The nanobody covered a surface of a Carnobacterium LURP-one-related/scramblase family protein made of β-strands, the helices beside them and their connecting loops.

Target sequence: MSIGDKVHIYDHNEEEILSIEEKKIGFSPKYNIYQKGEKIAAVKQIKNLVAPDYEIEKVNWKIKGDVEEEDYEIKAGFNEIASFKKKWFSYGDSYVLDIKEEKDALLTLGIVIAIWGLQLD

Starting nanobody: QVQLQESGGGLVQAGGSLRLSCAASEHISNVIAMGWFRQAPGKEREFVAAISGSGGSTYYADSVKGRFTISRDNAKRTQYLQMSSLKPEDTAVYYCAAFGVDIGRNRIPLNNYWGQGTQVTVSS

A model of the two together, with the target as the first chain:
Amino acid sequence: MSIGDKVHIYDHNEEEILSIEEKKIGFSPKYNIYQKGEKIAAVKQIKNLVAPDYEIEKVNWKIKGDVEEEDYEIKAGFNEIASFKKKWFSYGDSYVLDIKEEKDALLTLGIVIAIWGLQLD
Amino acid sequence: QVQLQESGGGLVQAGGSLRLSCAASEHISNVIAMGWFRQAPGKEREFVAAISGSGGSTYYADSVKGRFTISRDNAKRTQYLQMSSLKPEDTAVYYCAAFGVDIGRNRIPLNNYWGQGTQVTVSS
Repeated sequence: MSIGDKVHIYDHNEEEILSIEEKKIGFSPKYNIYQKGEKIAAVKQIKNLVAPDYEIEKVNWKIKGDVEEEDYEIKAGFNEIASFKKKWFSYGDSYVLDIKEEKDALLTLGIVIAIWGLQLD
Repeated sequence: QVQLQESGGGLVQAGGSLRLSCAASEHISNVIAMGWFRQAPGKEREFVAAISGSGGSTYYADSVKGRFTISRDNAKRTQYLQMSSLKPEDTAVYYCAAFGVDIGRNRIPLNNYWGQGTQVTVSS
């Protein structure tokens, strides 16, 4: 079951700053990430004999680690862009996305939301 | 700081109906999804229903599909679970949940908010 067909993220002035949209092409769903109406990236699931893998399109970033255990990084080559981890002290399933540079924050958030959408399919 | 509060639980005969409500104590600015989970004694918490933050998509566990309907009232920041054709197997504590994003600069918390639960008991 997918998380939904569209997710909109707003700043505290209630202006949309990001949207994430599922696009179904055949049997391989993909999530497009938009900022101010412009597609800035997409994420798709790559079927693998061992576990699903995830590919980011339009930018040369890679997902490393264990997406299914909710503990992974996003990297550009050997450089870390961000890490996604559970909070150790919170009740329930709470997570923190740590981003190295502020300019990458919205795209990284879009990628994380897209991964969740793909996992729920 | 954000707290979810369920209401509408209770005792009902098999075949009956209940409507659960879930209200947030304050605005959650970027809700990705809202939903309901339930936990019967001695069992793991299980997914019941979810609705996207926009309200455009709904999702149901197979065990409740066709009997339960999730909805939200955007003006009241409240979600509802309409339960019909209730069975004894639906007996559980029902938890409201919301999954939200707190936009920051270099650190973006992504939080599940949970209510305290409301008991639903379906007698045969």

All structures and outcomes here were computed, and none was confirmed by experiment. Numbering runs sequentially along each chain, without an antibody scheme. Every change was made in the binder and compared with the parent sequence, the best design up to that point.

## Position 29

Changing serine 29 to tyrosine in CDR1 gave a variant that scored below the parent sequence. The serine had no consistent target contact, and the variant could not be placed reliably, so the contacts leave the loss unexplained.

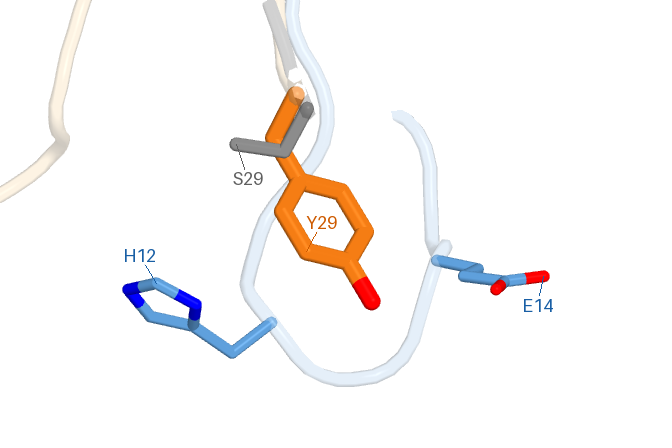
Serine 29 to tyrosine near target His12 and Glu14, with the old side chain gray, the new one orange and target residues blue. Each close-up shows one of several predicted models, with close polar atoms joined by dashes; the text counts only contacts that most of the models share.

## Position 112

Asparagine 112 to aspartate, in CDR3, was expected to reduce affinity greatly. The asparagine had rested against target Asp93 and hydrogen-bonded to its backbone. The variant's pose was uncertain, but aspartate would lose the amide donor and bring like charges together.

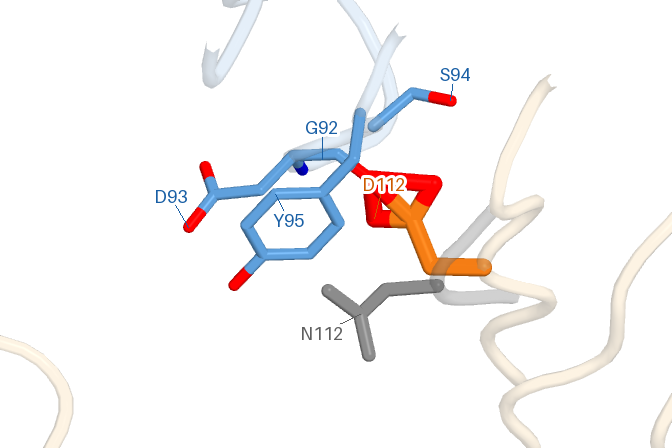
Asparagine 112 to aspartate beside target Gly92, Asp93 and Tyr95.

## Position 103

With isoleucine 103 changed to phenylalanine in CDR3, the design scored far below the parent sequence. The isoleucine had lain against target Ile9. No dependable model emerged, perhaps because the ring was too bulky for this aliphatic patch.

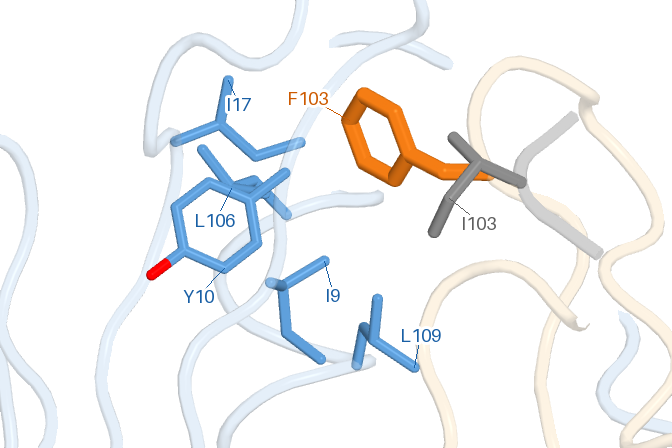
Isoleucine 103 to phenylalanine near target Ile9, Ile17 and Leu109.

## Position 57

Serine 57 to tryptophan, in CDR2, was expected to reduce affinity. The serine had hydrogen-bonded to target Asp5, an interaction that a large indole would probably struggle to reproduce. The variant's placement remained unresolved.

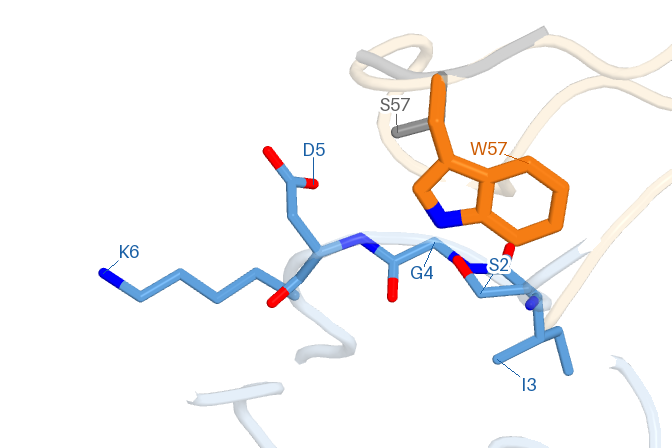
Serine 57 to tryptophan, overlaid on the parent's pose, near target Ser2, Asp5 and Lys6.

## Position 110

The CDR3 change of leucine 110 to threonine scored far below the parent sequence. The leucine had paired backbones with target Tyr95 and nestled against Tyr95 and Trp116. The variant had no trustworthy pose; a shorter, polar side chain presumably covered those rings poorly.

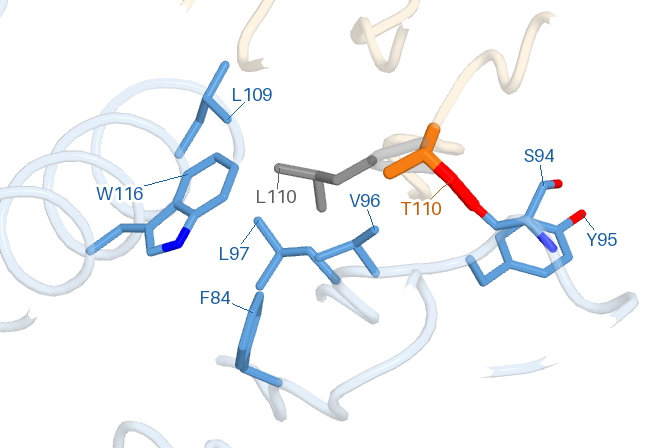
Leucine 110 to threonine among target Tyr95, Leu97 and Trp116.

## Position 30

Changing asparagine 30 to leucine in CDR1 was expected to reduce affinity sharply. The asparagine had touched target Ile9 and hydrogen-bonded to the Tyr10 backbone. Leucine's side chain cannot make that bond, which may be why the complex was not modelled with confidence.

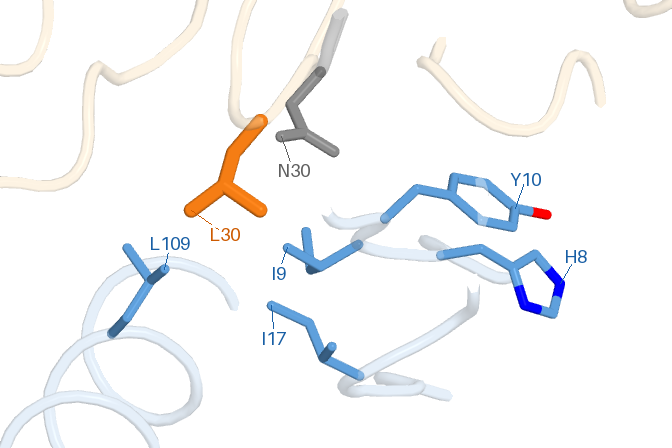
Asparagine 30 to leucine beside target Ile9 and Tyr10.

## Position 106

Asparagine 106 to glycine, in CDR3, scored far below the parent sequence. The asparagine had paired backbones with target Ile99, hydrogen-bonded to the main chain of Ile99 and Lys100, and leaned on Glu102. Glycine removed the side chain and probably loosened the loop, and no reliable pose was found.

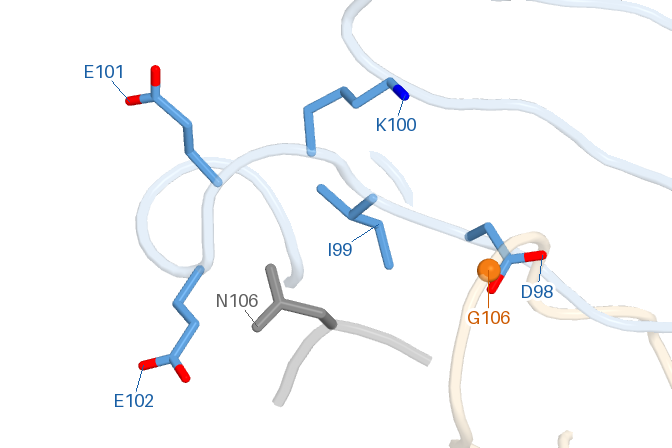
Asparagine 106 to glycine, overlaid on the parent's pose, near target Ile99, Lys100 and Glu102.

## Position 99

Phenylalanine 99 to lysine, in CDR3, was expected to enhance affinity greatly. The phenylalanine had contacted target Tyr95 and Trp116. Lysine kept Trp116, lay against Trp88, Phe89 and Tyr91, and hydrogen-bonded to the Trp88 backbone. Its long chain and terminal amine apparently suited this aromatic loop, whose Tyr91 also met binder Phe37. This variant became the parent sequence.

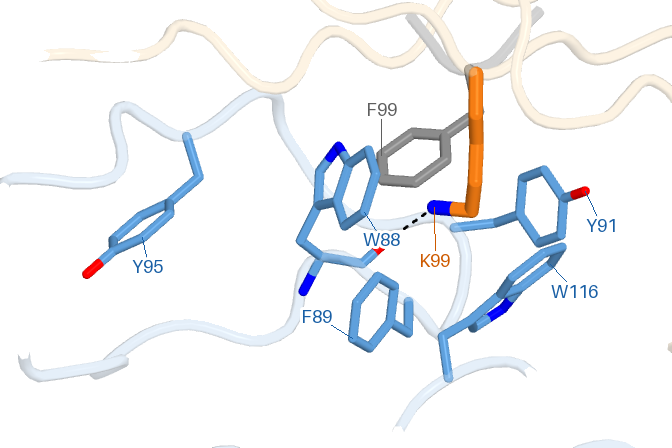
Phenylalanine 99 to lysine among target Trp88, Phe89, Tyr91 and Trp116.

## Position 105

The variant with arginine 105 changed to proline in CDR3 scored below the parent sequence. Proline still touched target Glu102 but lacked the arginine's salt bridge to it, the likely cost.

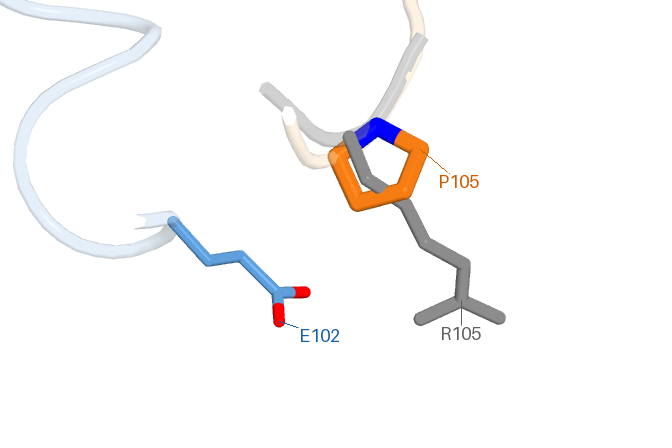
Arginine 105 to proline beside target Glu102.

## Position 107

Arginine 107 to phenylalanine, in CDR3, was expected to reduce affinity substantially. The arginine had lain across target Val96 and formed a salt bridge with Asp98. The ring touched both but could not balance the acid's charge, which probably mattered. Binder Asn112 also lost its bond to the target Trp88 backbone.

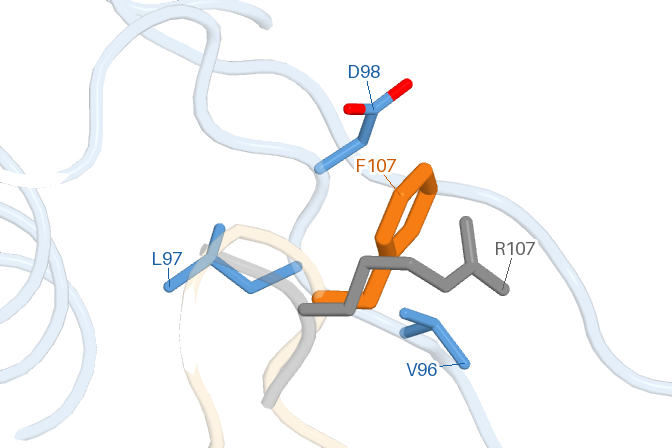
Arginine 107 to phenylalanine beside target Val96 and Asp98.

## Position 112 revisited

Changing asparagine 112 to histidine scored far below the parent sequence. In this parent the asparagine had hydrogen-bonded to target Trp88, Gly92, Asp93 and Ser94. Histidine kept only the Asp93 bond while touching Tyr95, and binder Lys99 lost hold of target Trp88. As with aspartate, the neutral amide seemed hard to replace.

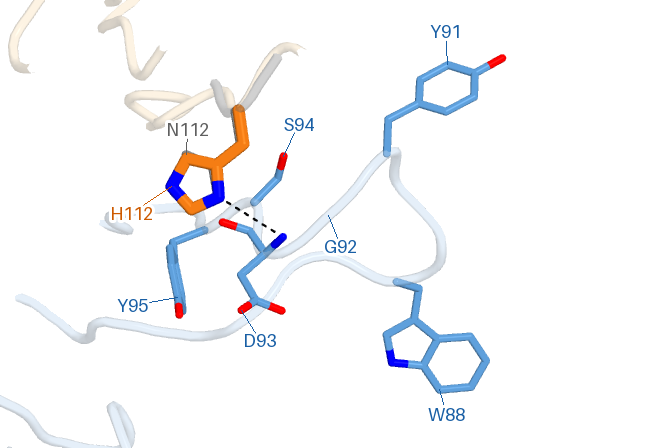
Asparagine 112 to histidine near target Trp88, Gly92, Asp93 and Tyr95.

## Position 32

Isoleucine 32 to leucine, in CDR1, scored above the parent sequence. Both residues contacted target Ile113 and Trp116, but leucine also reached Trp88, suggesting that branching farther from the backbone fitted this hydrophobic cluster better. The change was carried forward alongside Lys99.

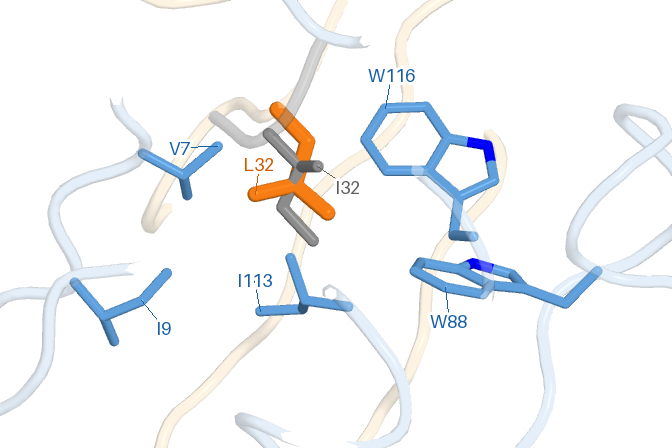
Isoleucine 32 to leucine among target Trp88, Ile113 and Trp116.

## Position 99 revisited

Changing lysine 99 to leucine was expected to reduce affinity markedly. Leucine still met target Trp88 and Trp116 and added Lys86, but gave up Tyr91 and the bond to the Trp88 backbone. Binder Val101, Leu110 and Asn111 also lost Trp88, so a looser hold on that loop may have been responsible.

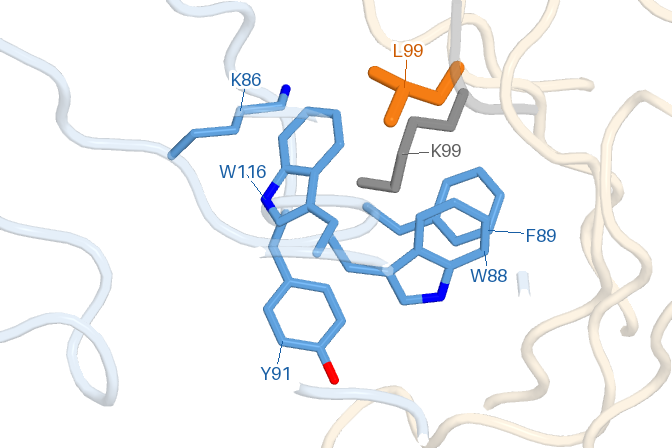
Lysine 99 to leucine near target Lys86, Trp88, Tyr91 and Trp116.

## Positions 54 and 99

Serine 54 to phenylalanine in CDR2, together with lysine 99 to glutamine, scored far below the parent sequence. The serine had only grazed target Asp5 and Lys6, whereas the lysine had engaged Trp88, Tyr91 and Trp116. The variant's pose was uncertain, and neither change could be singled out.

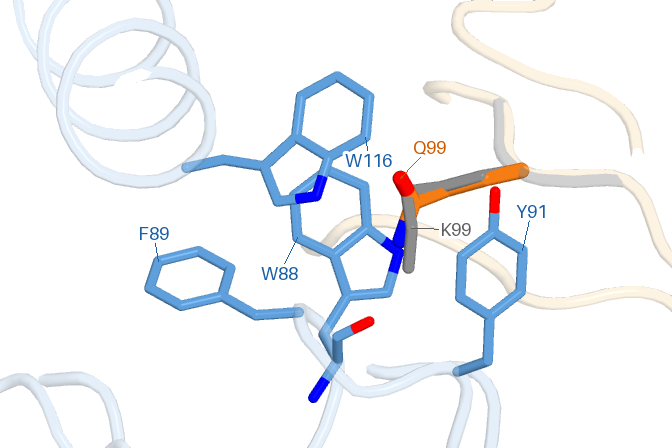
Lysine 99 to glutamine, overlaid on the parent's pose, near target Trp88, Tyr91 and Trp116.

## Positions 107 and 110

Arginine 107 to tyrosine and leucine 110 to tyrosine were together expected to reduce affinity greatly. Binder Tyr107 kept target Val96 but lost the Asp98 salt bridge, as phenylalanine had. Binder Tyr110 remained paired with target Tyr95, while trading Trp88 and Leu97 for Phe84 and Val112. Either change could have contributed.

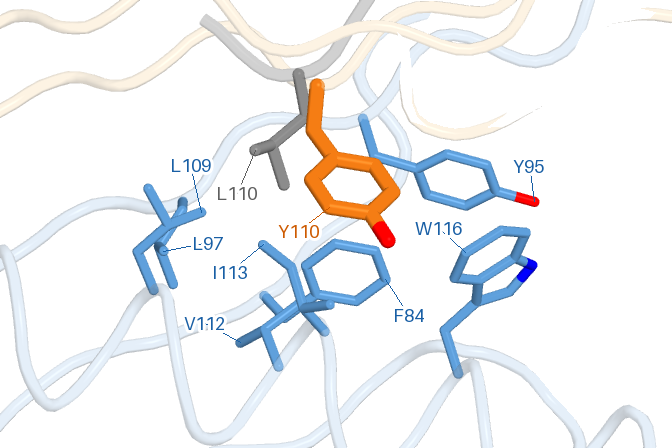
Leucine 110 to tyrosine among target Phe84, Tyr95, Leu97 and Val112.

## Position 111

With asparagine 111 changed to glycine in CDR3, the variant scored far below the parent sequence. The asparagine's backbone had hydrogen-bonded to target Trp88; glycine merely brushed Asp93. The binder shifted, losing aromatic contacts and bringing its Arg107 near the like charge of target Lys87. Added loop flexibility may have allowed the slip.

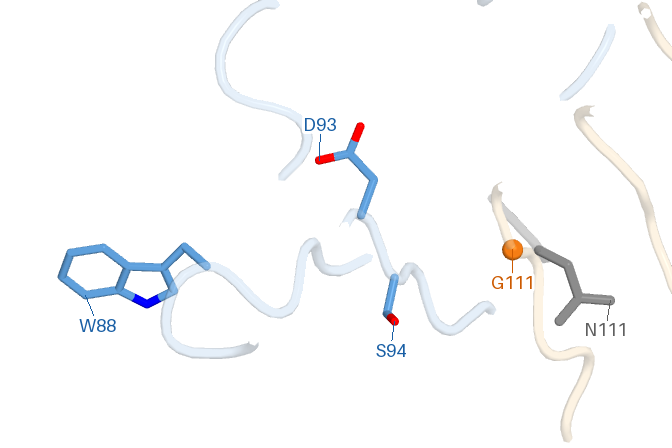
Asparagine 111 to glycine near target Trp88, Asp93 and Ser94.

## Positions 52 and 99

Serine 52 to tryptophan in CDR2, combined with lysine 99 to isoleucine, scored above the parent sequence. The serine had scarcely reached target Ile3 and Gly4, whereas tryptophan spread across Asp5, Val7, Tyr31, Ile113, Trp116, Gly117 and Leu120. Isoleucine gave up target Tyr91 and the Trp88 backbone bond but nestled against Trp88, Phe89 and Trp116. Binder Ala33 and Phe37 also gained target Phe89, and binder Arg45 met target Tyr91. Broader hydrophobic burial plausibly helped, although the two contributions could not be separated. Both changes were kept.

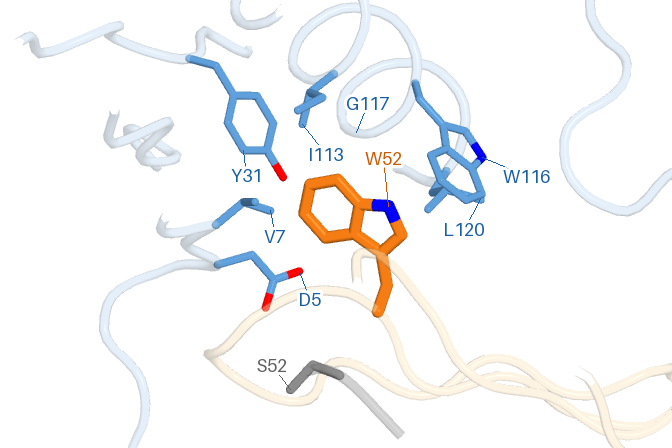
Serine 52 to tryptophan among target Val7, Tyr31, Ile113, Trp116 and Leu120.

## The resulting design

The best design overall carried Leu32, Trp52 and Ile99. It scored far above the starting nanobody, and its interface was predicted with confidence.

Final nanobody: QVQLQESGGGLVQAGGSLRLSCAASEHISNVLAMGWFRQAPGKEREFVAAIWGSGGSTYYADSVKGRFTISRDNAKRTQYLQMSSLKPEDTAVYYCAAIGVDIGRNRIPLNNYWGQGTQVTVSS

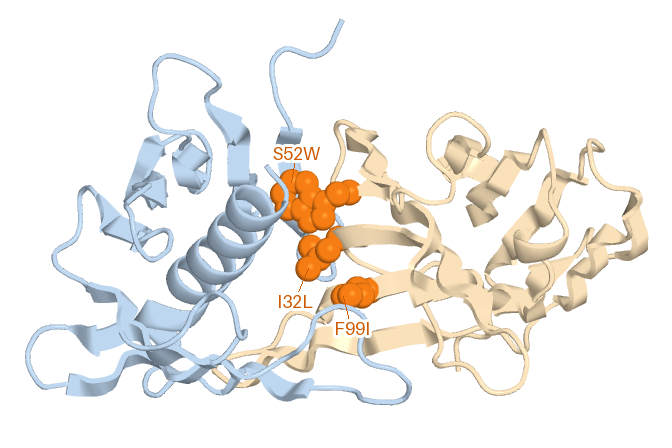
The final complex, with the target pale blue, the binder pale orange and side chains that differ from the start as orange spheres.

## What the target wants

The predictions favored a CDR3 paired along target Tyr95, Leu97 and Ile99 through the backbones of binder Leu110, Ile108 and Asn106. Arginines at binder positions 105 and 107 complemented target Glu102 and Asp98. Asparagines at 30, 106 and 112 supplied hydrogen bonds to the target backbone, and Ser57 supplied one to target Asp5.

They also favored close packing around target Trp116 and the loop bearing Trp88, Phe89 and Tyr91. Leucine suited binder positions 32 and 110, and isoleucine suited 103. Position 99 did well with lysine, or with isoleucine when Trp52 lay across the neighboring hydrophobic surface, but poorly with leucine, so hydrophobicity alone was not enough.

The models argued against glycine at binder positions 106 and 111, aspartate or histidine at 112, threonine at 110, losing either arginine's charge, and bulky rings at 29, 57 and 103.